# Fitting an antibody to a SpoVT-AbrB domain-containing protein

A surface that mixes charged and greasy side chains poses a chemical problem: a binder must cover the hydrocarbon without burying charges that lack a partner. This site, on a SpoVT-AbrB domain-containing protein from Paenibacillus, set acidic and basic residues among valines and isoleucines, largely on strands. The binder was an antibody Fv. All structures and binding outcomes here came from prediction, and none from experiment.

Target sequence: MLKELKIAIDKQQQVSVRTKDGEITVGLPKHSTDPERVKIYTPNEVVSVPLNEINHVMRIIGLPVK

Starting Fv: VH: QVQLQQSAAELARPGASVKMSCKASGYTFSLYSIHWVKQRPGQGLEWIGYIDIENGKIEYNQNFKDKTTLTADKSSSTAYMQLNSLTSEDSAVYYCARFSKYSSPHYWGQGTLVTVSA VL: DIVLTQSPASLAVSLGQRATISCRASESLSKNGDNLLNWFQQTPGQPPKLLIYGASKLGSGVPARFSGSGSGTDFSLNIHPMEEDDTAMYFCQQSRSLPRTFGGGTKLEIK

The predicted pose of the binder on its target:
Amino acid sequence: MLKELKIAIDKQQQVSVRTKDGEITVGLPKHSTDPERVKIYTPNEVVSVPLNEINHVMRIIGLPVK
Amino acid sequence: QVQLQQSAAELARPGASVKMSCKASGYTFSLYSIHWVKQRPGQGLEWIGYIDIENGKIEYNQNFKDKTTLTADKSSSTAYMQLNSLTSEDSAVYYCARFSKYSSPHYWGQGTLVTVSA
Amino acid sequence: DIVLTQSPASLAVSLGQRATISCRASESLSKNGDNLLNWFQQTPGQPPKLLIYGASKLGSGVPARFSGSGSGTDFSLNIHPMEEDDTAMYFCQQSRSLPRTFGGGTKLEIK
Repeated sequence: MLKELKIAIDKQQQVSVRTKDGEITVGLPKHSTDPERVKIYTPNEVVSVPLNEINHVMRIIGLPVK
Repeated sequence: QVQLQQSAAELARPGASVKMSCKASGYTFSLYSIHWVKQRPGQGLEWIGYIDIENGKIEYNQNFKDKTTLTADKSSSTAYMQLNSLTSEDSAVYYCARFSKYSSPHYWGQGTLVTVSA
Repeated sequence: DIVLTQSPASLAVSLGQRATISCRASESLSKNGDNLLNWFQQTPGQPPKLLIYGASKLGSGVPARFSGSGSGTDFSLNIHPMEEDDTAMYFCQQSRSLPRTFGGGTKLEIK
């Protein structure tokens, strides 16, 4: 799962991040200053997600962020 | 714009089943889960469960596990909820919603009224 | 299940004044440094609308006169100044644990 995040960050690709309780955050992932979290950039906000809560990461190829 | 359009009100007899729909538009349906919420007058809001559209995983509130069946059709961007063995306690408005845990926005359907009458 | 207890059940506030609504959880809503509580507004005949998420973060398009505070088990929604459009039901909702649960609601109206 973290491998897909690293690839998406490097390639500037959007992701769908599923947490263990089935909730989903979609956006452009970037590194966080907190190594235990990832930042997800959505059109309206920057979201900070704990890495230990992530169950699945799917890269979204070809979708514009904005 | 994200929209969740729910099916029309249902009138049913005790013991029957109803199946309602929630059609999504304005976003990629398979990227998100669809949640269902019941609202009875005077009882507030109850979370029924969710279906993960991409992989089909379903989580039910245990209070609804034997009452409800959640399904989805990716090709029509539509989620469904079936209520079984209806009683007067099932009379309520049922919402579908796309929730988010760490962000906004949340999107809600307009609700489907179910009325169970003898 | 995490029980959310709202108070008061009903509140009348004069135009321009402050309204404060409380939500108390039976267990901590804290996880990984996040307080996983939302506030929703619902007008009659409409679905709920998100006001506050993460206990204190303002939802998209929500006026700054809405604010949330609190942590752990004790949370508050503040509305200041109170406007006519704020007449509605208000619910807290937790996303810390399954099943998701809601508070019983607070009816807010103009005095």

Numbering ran sequentially along each chain. Each mutant was compared with the parent sequence, meaning the best design up to that point.

## Heavy-chain p.Tyr102Lys + p.Ser104Arg

Against the parent sequence, this mutant was predicted to bind far more weakly. In CDR-H3, Tyr102 had rested on target Thr19, Val49 and Pro50, while Ser104 hydrogen-bonded to target Glu45. The mutant had no reliable pose. Trading a ring for a charge on a greasy patch was a plausible cost, although the replacements were not separated.

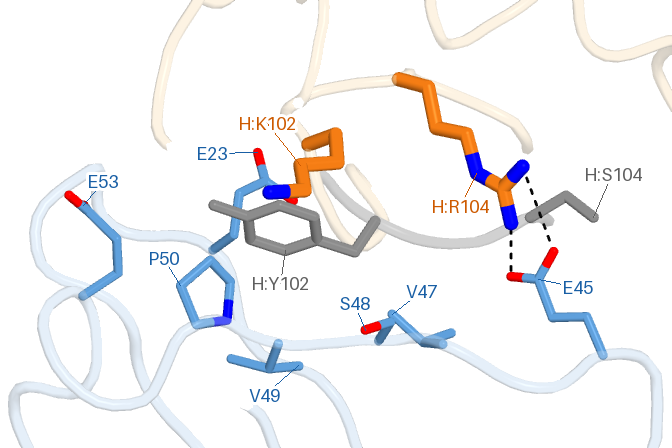
Heavy-chain p.Tyr102Lys + p.Ser104Arg near target Glu45, Val49 and Pro50, with old side chains gray, new ones orange and target residues blue. In every panel, a dashed line is a polar contact in that particular model; the description keeps to bonds found in a majority of the models.

## Heavy-chain p.Tyr50Trp + p.Ser104His + light-chain p.Arg100Thr

With these replacements, predicted binding weakened. Heavy-chain Tyr50 had lain against target Asp21 and Gly22, and light-chain Arg100 had formed salt bridges with target Asp21 and Glu23. Threonine could not supply that charge, but without a dependable pose the cause stayed uncertain.

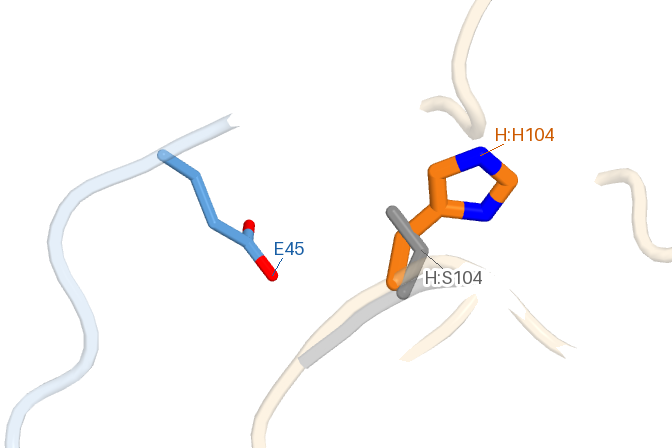
Heavy-chain p.Ser104His beside target Glu45.

## Heavy-chain p.Ile34Met + p.Phe99Leu + p.Ser104Gly

Here the computed call was that binding went up, and all three replacements were carried forward. Gly104 gave up serine's side-chain hydrogen bond to target Glu45 but kept the backbone one. Met34 made no lasting target contact, and Leu99, like phenylalanine, only grazed target Glu23. Some contacts elsewhere disappeared, so the contacts did not explain the gain.

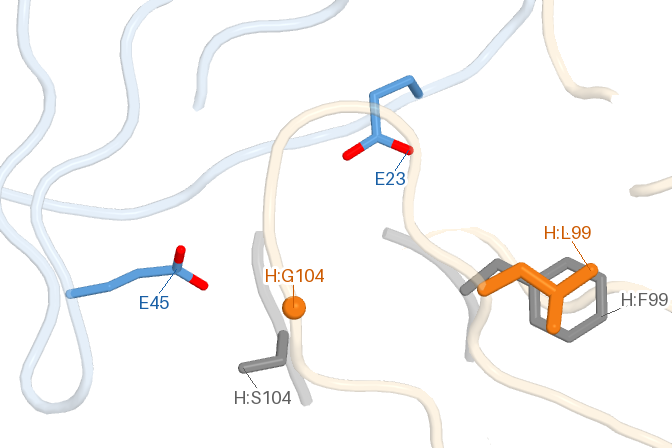
Heavy-chain p.Ser104Gly and p.Phe99Leu with target Glu23 and Glu45.

## Heavy-chain p.Tyr32Trp + p.Lys57Ser + light-chain p.Arg100Lys

After these replacements, predicted affinity was higher, and this mutant became the parent sequence. In CDR-H1, Tyr32 had covered target Val26; the larger tryptophan also reached target Ile24 and Lys66, hydrogen-bonding to the latter's backbone. Heavy-chain Ser57 stayed clear of the target, and light-chain Lys100 preserved the salt bridge to target Glu23.

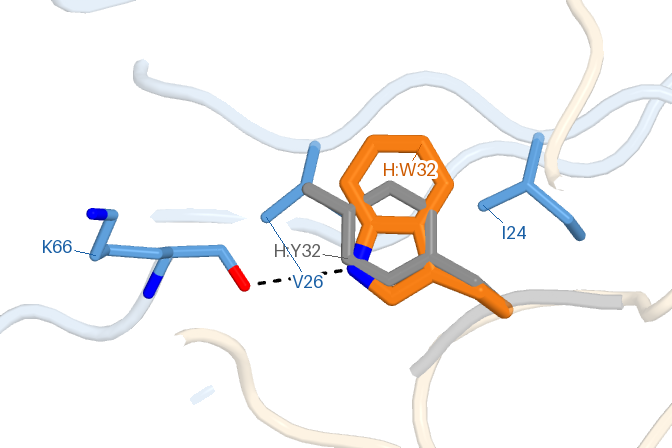
Heavy-chain p.Tyr32Trp with target Ile24, Val26 and Lys66.

## Heavy-chain p.Trp32Tyr

Applied to the parent sequence, p.Trp32Tyr strongly disfavored predicted binding. Tyrosine retained target Val26 but lost Ile24 and Lys66. This lone reversal isolated the value of tryptophan, whose broader ring probably buried more of the nonpolar strand surface. Trp32 stayed.

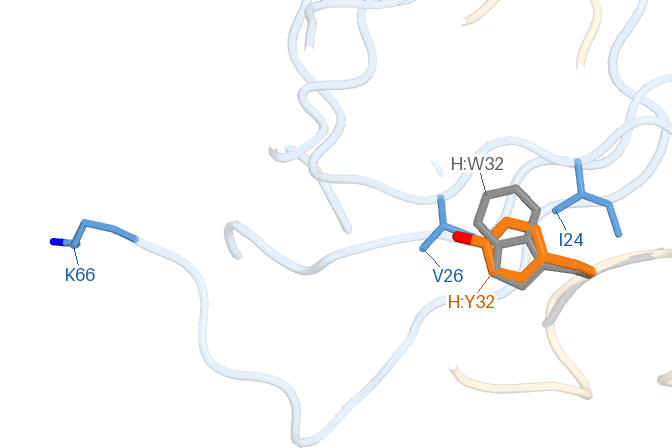
Heavy-chain p.Trp32Tyr with target Ile24, Val26 and Lys66.

## Light-chain p.Lys100Arg

Restoring arginine in CDR-L3 put modelled binding above the parent sequence, and it was kept. Lysine had formed a salt bridge with target Glu23, whereas arginine only brushed it in this model. Elsewhere, heavy-chain Thr28 gained a backbone hydrogen bond with target Lys66. The local contacts did not account for the preference.

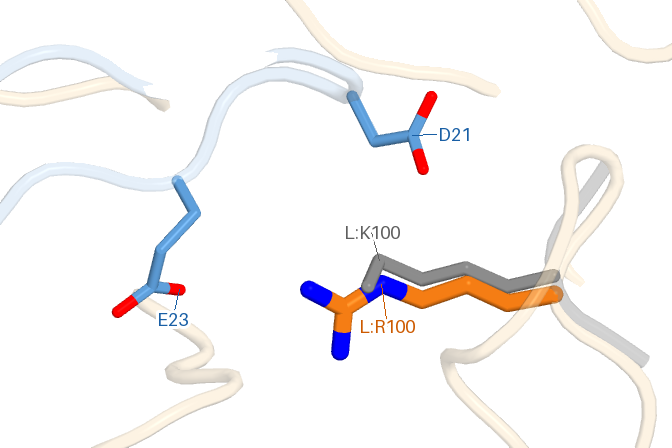
Light-chain p.Lys100Arg near target Asp21 and Glu23.

## Heavy-chain p.Ser33Asn + p.Ser57Lys

This mutant was predicted to bind more tightly than the parent sequence, and replaced it. Asn33 kept serine's hydrogen bond to the backbone of target Gly22 and added packing on target Ile24. Heavy-chain Tyr50 moved its hydrogen bond from the target's Gly22 backbone to that of Asp21. Lys57 made no persistent contact, so asparagine's longer reach seemed the likelier cause, though it was not tested alone.

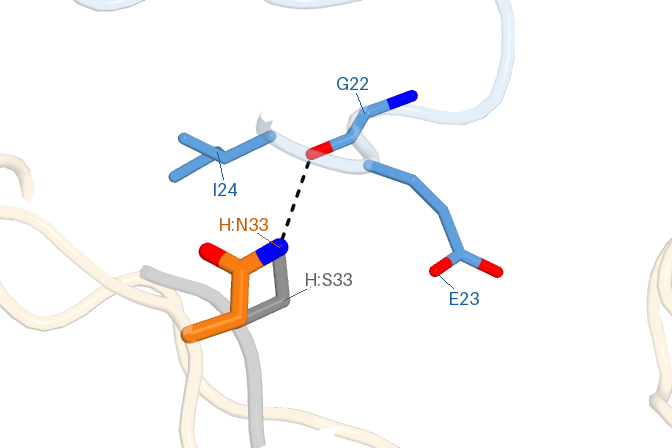
Heavy-chain p.Ser33Asn with target Gly22, Glu23 and Ile24.

## Heavy-chain p.Pro105Arg + light-chain p.Leu98Gln + p.Arg100Gln

With this set, computed binding weakened. Heavy-chain Arg105 lay on target Asn44 as proline had, and light-chain Gln98 exchanged packing on target Asp21 for a hydrogen bond to its backbone. Light-chain Gln100 lost the salt bridge to target Glu23 that arginine made in the parent's model, and light-chain Tyr53 left target Glu45. New hydrogen bonds apparently did not repay these losses.

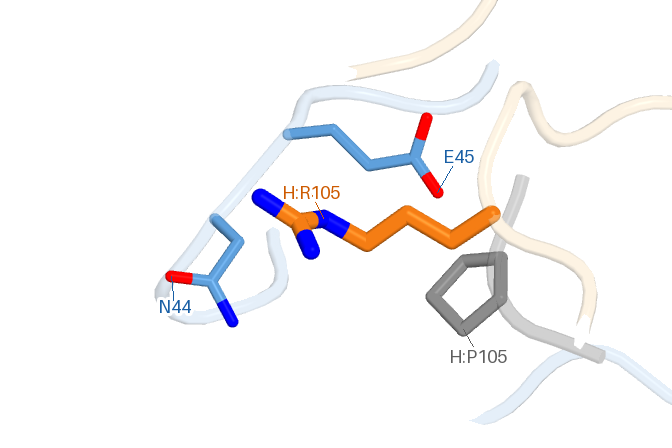
Heavy-chain p.Pro105Arg near target Asn44 and Glu45.

## Heavy-chain p.Glu54Phe + p.Asn55Asp

The prediction for this CDR-H2 pair was roughly flat, and the parent sequence stood. Phe54 leaned on target Met58 as glutamate had, while Asp55 lost asparagine's faint contact with target Arg18. This edge seemed to tolerate quite different chemistry.

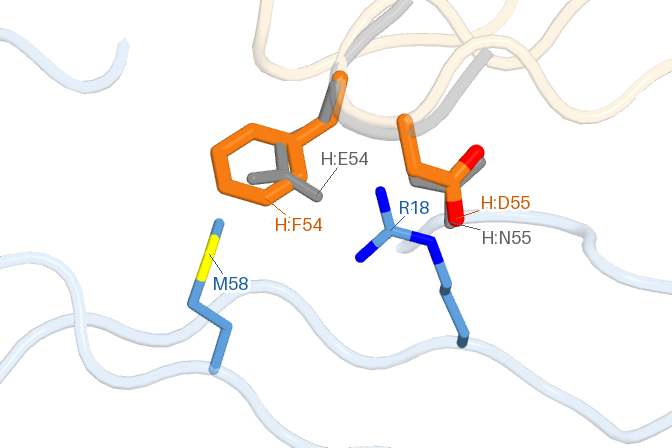
Heavy-chain p.Glu54Phe + p.Asn55Asp with target Arg18 and Met58.

## Heavy-chain p.Leu31Tyr + p.Tyr102Ser + light-chain p.Tyr53Met

After these replacements, expected affinity was much lower, and no trustworthy pose emerged. Heavy-chain Leu31 had fitted against target Ile60 and Val65, and heavy-chain Tyr102 against target Val49 and Pro50. Light-chain Tyr53, a framework residue, had hydrogen-bonded to target Glu45. Serine offered little nonpolar surface and methionine no hydroxyl, so several losses may have compounded.

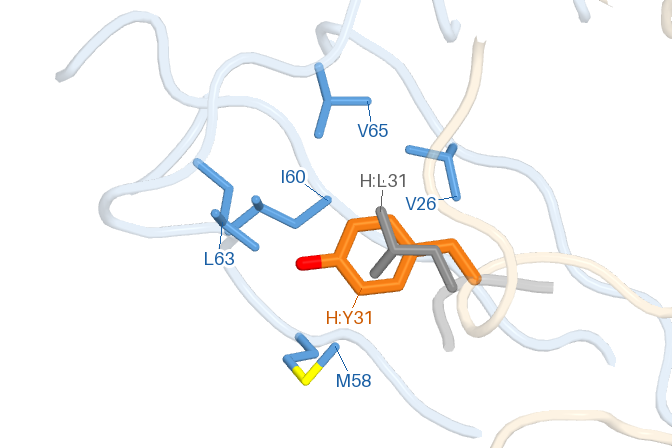
Heavy-chain p.Leu31Tyr near target Val26, Ile60 and Val65.

## Heavy-chain p.Ser103Thr + p.Pro105Asn + light-chain p.Asn32Arg

Applied to the parent sequence, these replacements were about neutral for predicted binding and were not kept. Heavy-chain Thr103 pressed more closely on target Val47, and Asn105 hydrogen-bonded to target Asn44. Light-chain Arg32 traded asparagine's hydrogen bonds to target Asn52 and Glu53 for packing and a Glu53 salt bridge, but approached the like charge of target Lys20. Gains and costs may have cancelled.

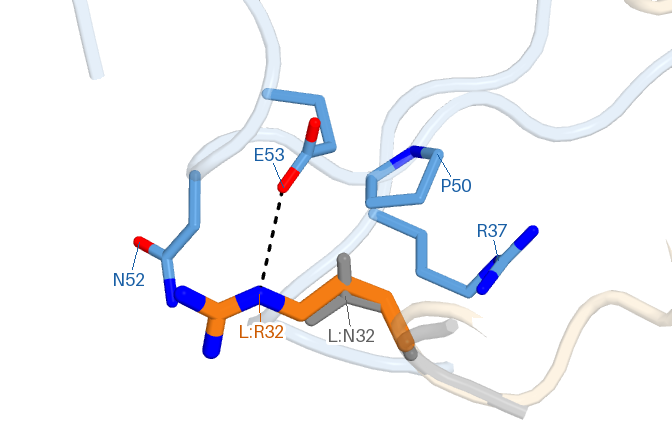
Light-chain p.Asn32Arg with target Arg37, Pro50, Asn52 and Glu53.

## Heavy-chain p.Gly26Asp + p.Arg98Tyr + p.Tyr102His

These replacements put modelled binding far below the parent sequence, with no convincing pose. Gly26 and Arg98 had only skimmed target Lys66, whereas Tyr102 had covered target Val49 and Pro50. The smaller, more polar histidine may have suited that patch poorly, although the other replacements could have disturbed the loops.

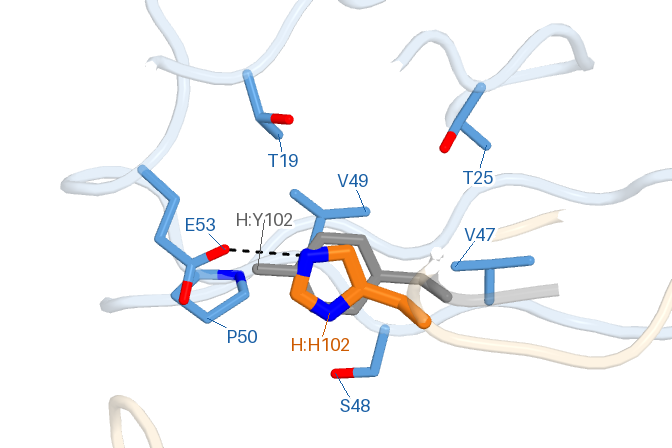
Heavy-chain p.Tyr102His near target Val47, Val49 and Pro50.

## Heavy-chain p.Tyr50Lys

The p.Tyr50Lys mutant and the parent sequence were predicted to bind about equally, so tyrosine stayed. Lysine preserved both the hydrogen bond to the target's Asp21 backbone and the packing on Gly22, and added a salt bridge with target Glu23. Heavy-chain Trp32 meanwhile slipped off target Ile24. That loss, or the cost of stripping water from the charges, may have offset the new pair.

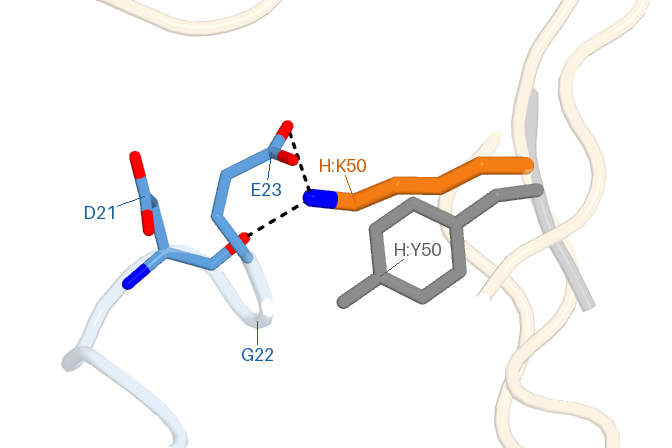
Heavy-chain p.Tyr50Lys with target Asp21, Gly22 and Glu23.

## Heavy-chain p.Leu31Trp + p.Glu54Gln + light-chain p.Arg100Thr

With this combination, predicted binding weakened sharply. Heavy-chain Trp31 lay on target Val26 instead of Ile60 and Val65, and Gln54 left target Met58 to hydrogen-bond with Arg18. Light-chain Thr100 lost the salt bridge to target Glu23. Packing on target Asp21 and Gly22 also loosened, suggesting a shifted fit.

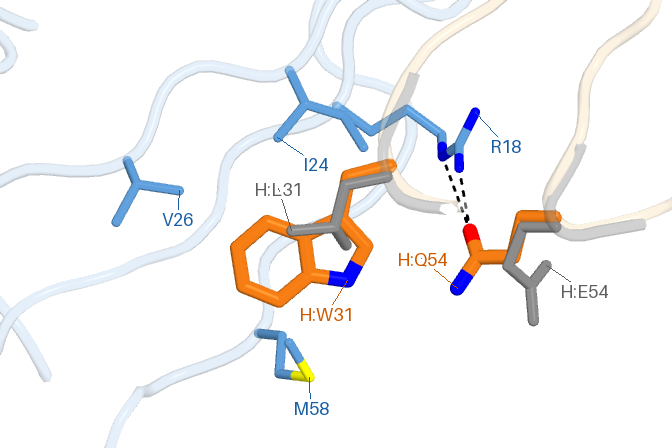
Heavy-chain p.Leu31Trp + p.Glu54Gln with target Arg18, Val26 and Met58, the old binder laid onto the new pose.

## Heavy-chain p.Arg98Ile + p.Gly104His + light-chain p.Lys31Val

Here the computed call was that binding fell steeply. Heavy-chain Ile98 lost a marginal contact with target Lys66, and His104 kept the backbone bond to target Glu45. Light-chain Val31 still touched target Glu53 but could not form lysine's salt bridge, and neighboring Asn32 lost its hydrogen bond there too. Leaving that carboxylate without these partners probably contributed.

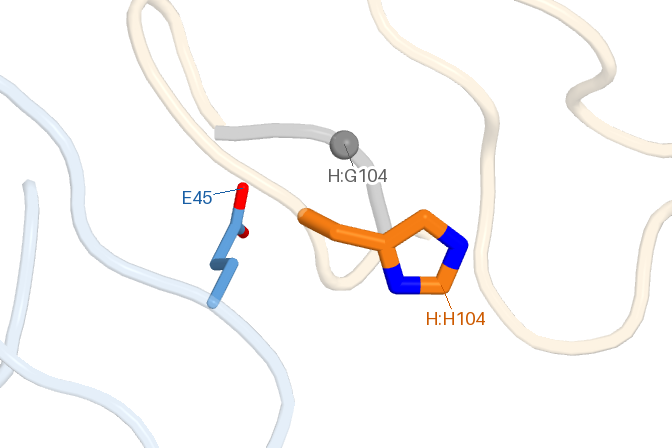
Heavy-chain p.Gly104His beside target Glu45.

## Heavy-chain p.Leu31Tyr + p.Asn55Tyr + p.Ser103Pro

After these replacements, predicted affinity was far lower. Tyr31 gave up target Val65 while gaining Met58 and a backbone hydrogen bond to Ser16. Tyr55 settled on target Arg18 and His56, and Pro103 on target Glu45 and Val47. However, heavy-chain Trp32 left target Ile24, and light-chain Tyr53 lost its hydrogen bond to target Glu45. Added packing did not ensure a better result, and the contacts left the size of the drop unexplained.

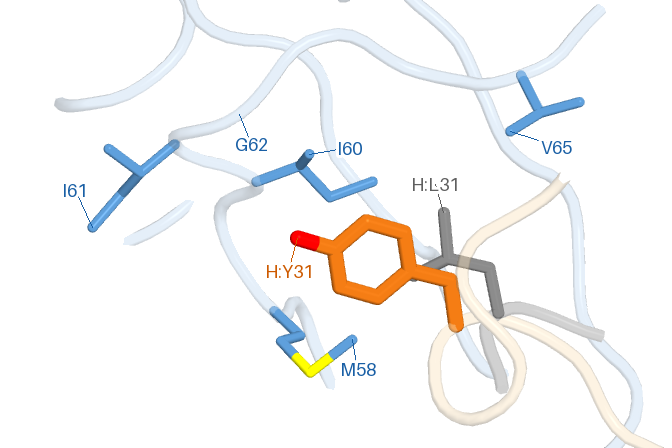
Heavy-chain p.Leu31Tyr near target Met58, Ile60 and Val65.

## Heavy-chain p.Gly26Ile + light-chain p.Asp34Gly + p.Tyr53Gly

Applied to the parent sequence, this set heavily disfavored predicted binding and gave no credible pose. The light-chain glycines removed the side chains that had formed a salt bridge with target Arg37 and a hydrogen bond with target Glu45. Heavy-chain Ile26 may also have strained a backbone suited to glycine.

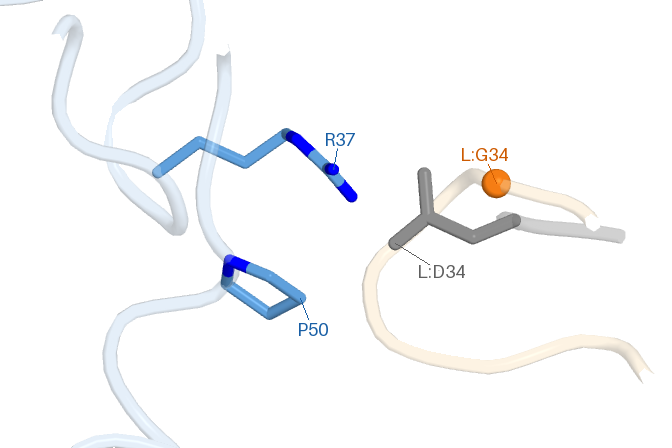
Light-chain p.Asp34Gly near target Arg37 and Pro50, the mutant laid onto the earlier design's pose.

## Heavy-chain p.Tyr27Gly + p.Thr28Glu + p.Gly104Asp

These replacements left modelled binding far below the parent sequence. Asp104 kept the backbone bond to target Glu45 but placed a like charge beside it. Neither Gly27 nor Glu28 held the target, and nearby Trp32 lost target Ile24 and Val26. Charge repulsion and an unsettled CDR-H1 were both plausible causes.

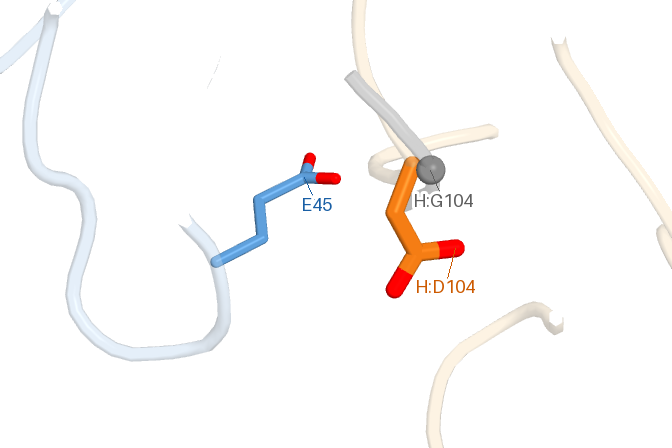
Heavy-chain p.Gly104Asp beside target Glu45.

## What the predictions favored

The best design carried heavy-chain p.Tyr32Trp + p.Ser33Asn + p.Ile34Met + p.Phe99Leu + p.Ser104Gly, with the original light chain. It was predicted to bind far better than the start, through a confidently modelled interface.

Final Fv: VH: QVQLQQSAAELARPGASVKMSCKASGYTFSLWNMHWVKQRPGQGLEWIGYIDIENGKIEYNQNFKDKTTLTADKSSSTAYMQLNSLTSEDSAVYYCARLSKYSGPHYWGQGTLVTVSA VL: DIVLTQSPASLAVSLGQRATISCRASESLSKNGDNLLNWFQQTPGQPPKLLIYGASKLGSGVPARFSGSGSGTDFSLNIHPMEEDDTAMYFCQQSRSLPRTFGGGTKLEIK

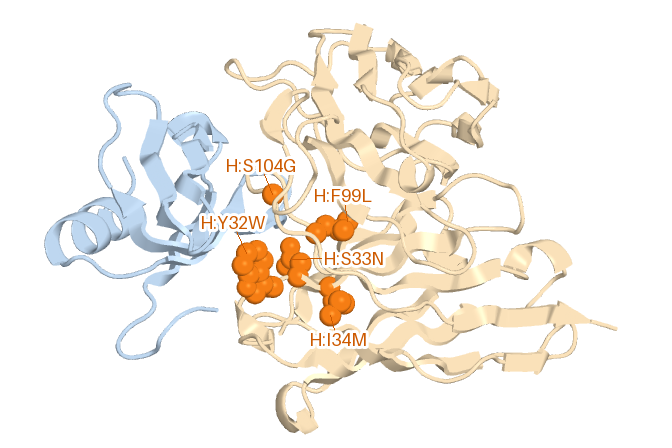
The whole final complex, target pale blue and binder pale orange, with side chains that differ from the start as orange spheres.

On the target's nonpolar patches, the predictions favored heavy-chain Trp32 over Ile24 and Val26, Leu31 against Ile60 and Val65, and Tyr102 over Val49 and Pro50. Heavy-chain Asn33 and Tyr50 supplied hydrogen bonds to the target backbone at Gly22 and Asp21, although lysine served about as well at position 50.

The favored design also paired the target's charges: Asp21 with heavy-chain Lys101, Glu23 with light-chain Arg100, Glu53 with light-chain Lys31, Arg18 with heavy-chain Asp52, and Arg37 with light-chain Asp34. Light-chain Asn32 hydrogen-bonded to target Asn52 and Glu53, while target Glu45 took hydrogen bonds from light-chain Tyr53 and the backbone of heavy-chain Gly104.

Only the preferences for heavy-chain Trp32 and light-chain Arg100 were shown by single replacements. More tentatively, the predictions argued against aromatic rings at heavy-chain 31, replacing heavy-chain Tyr102, bulky or acidic side chains at heavy-chain 104, and removing the light-chain partners of the target's charged residues.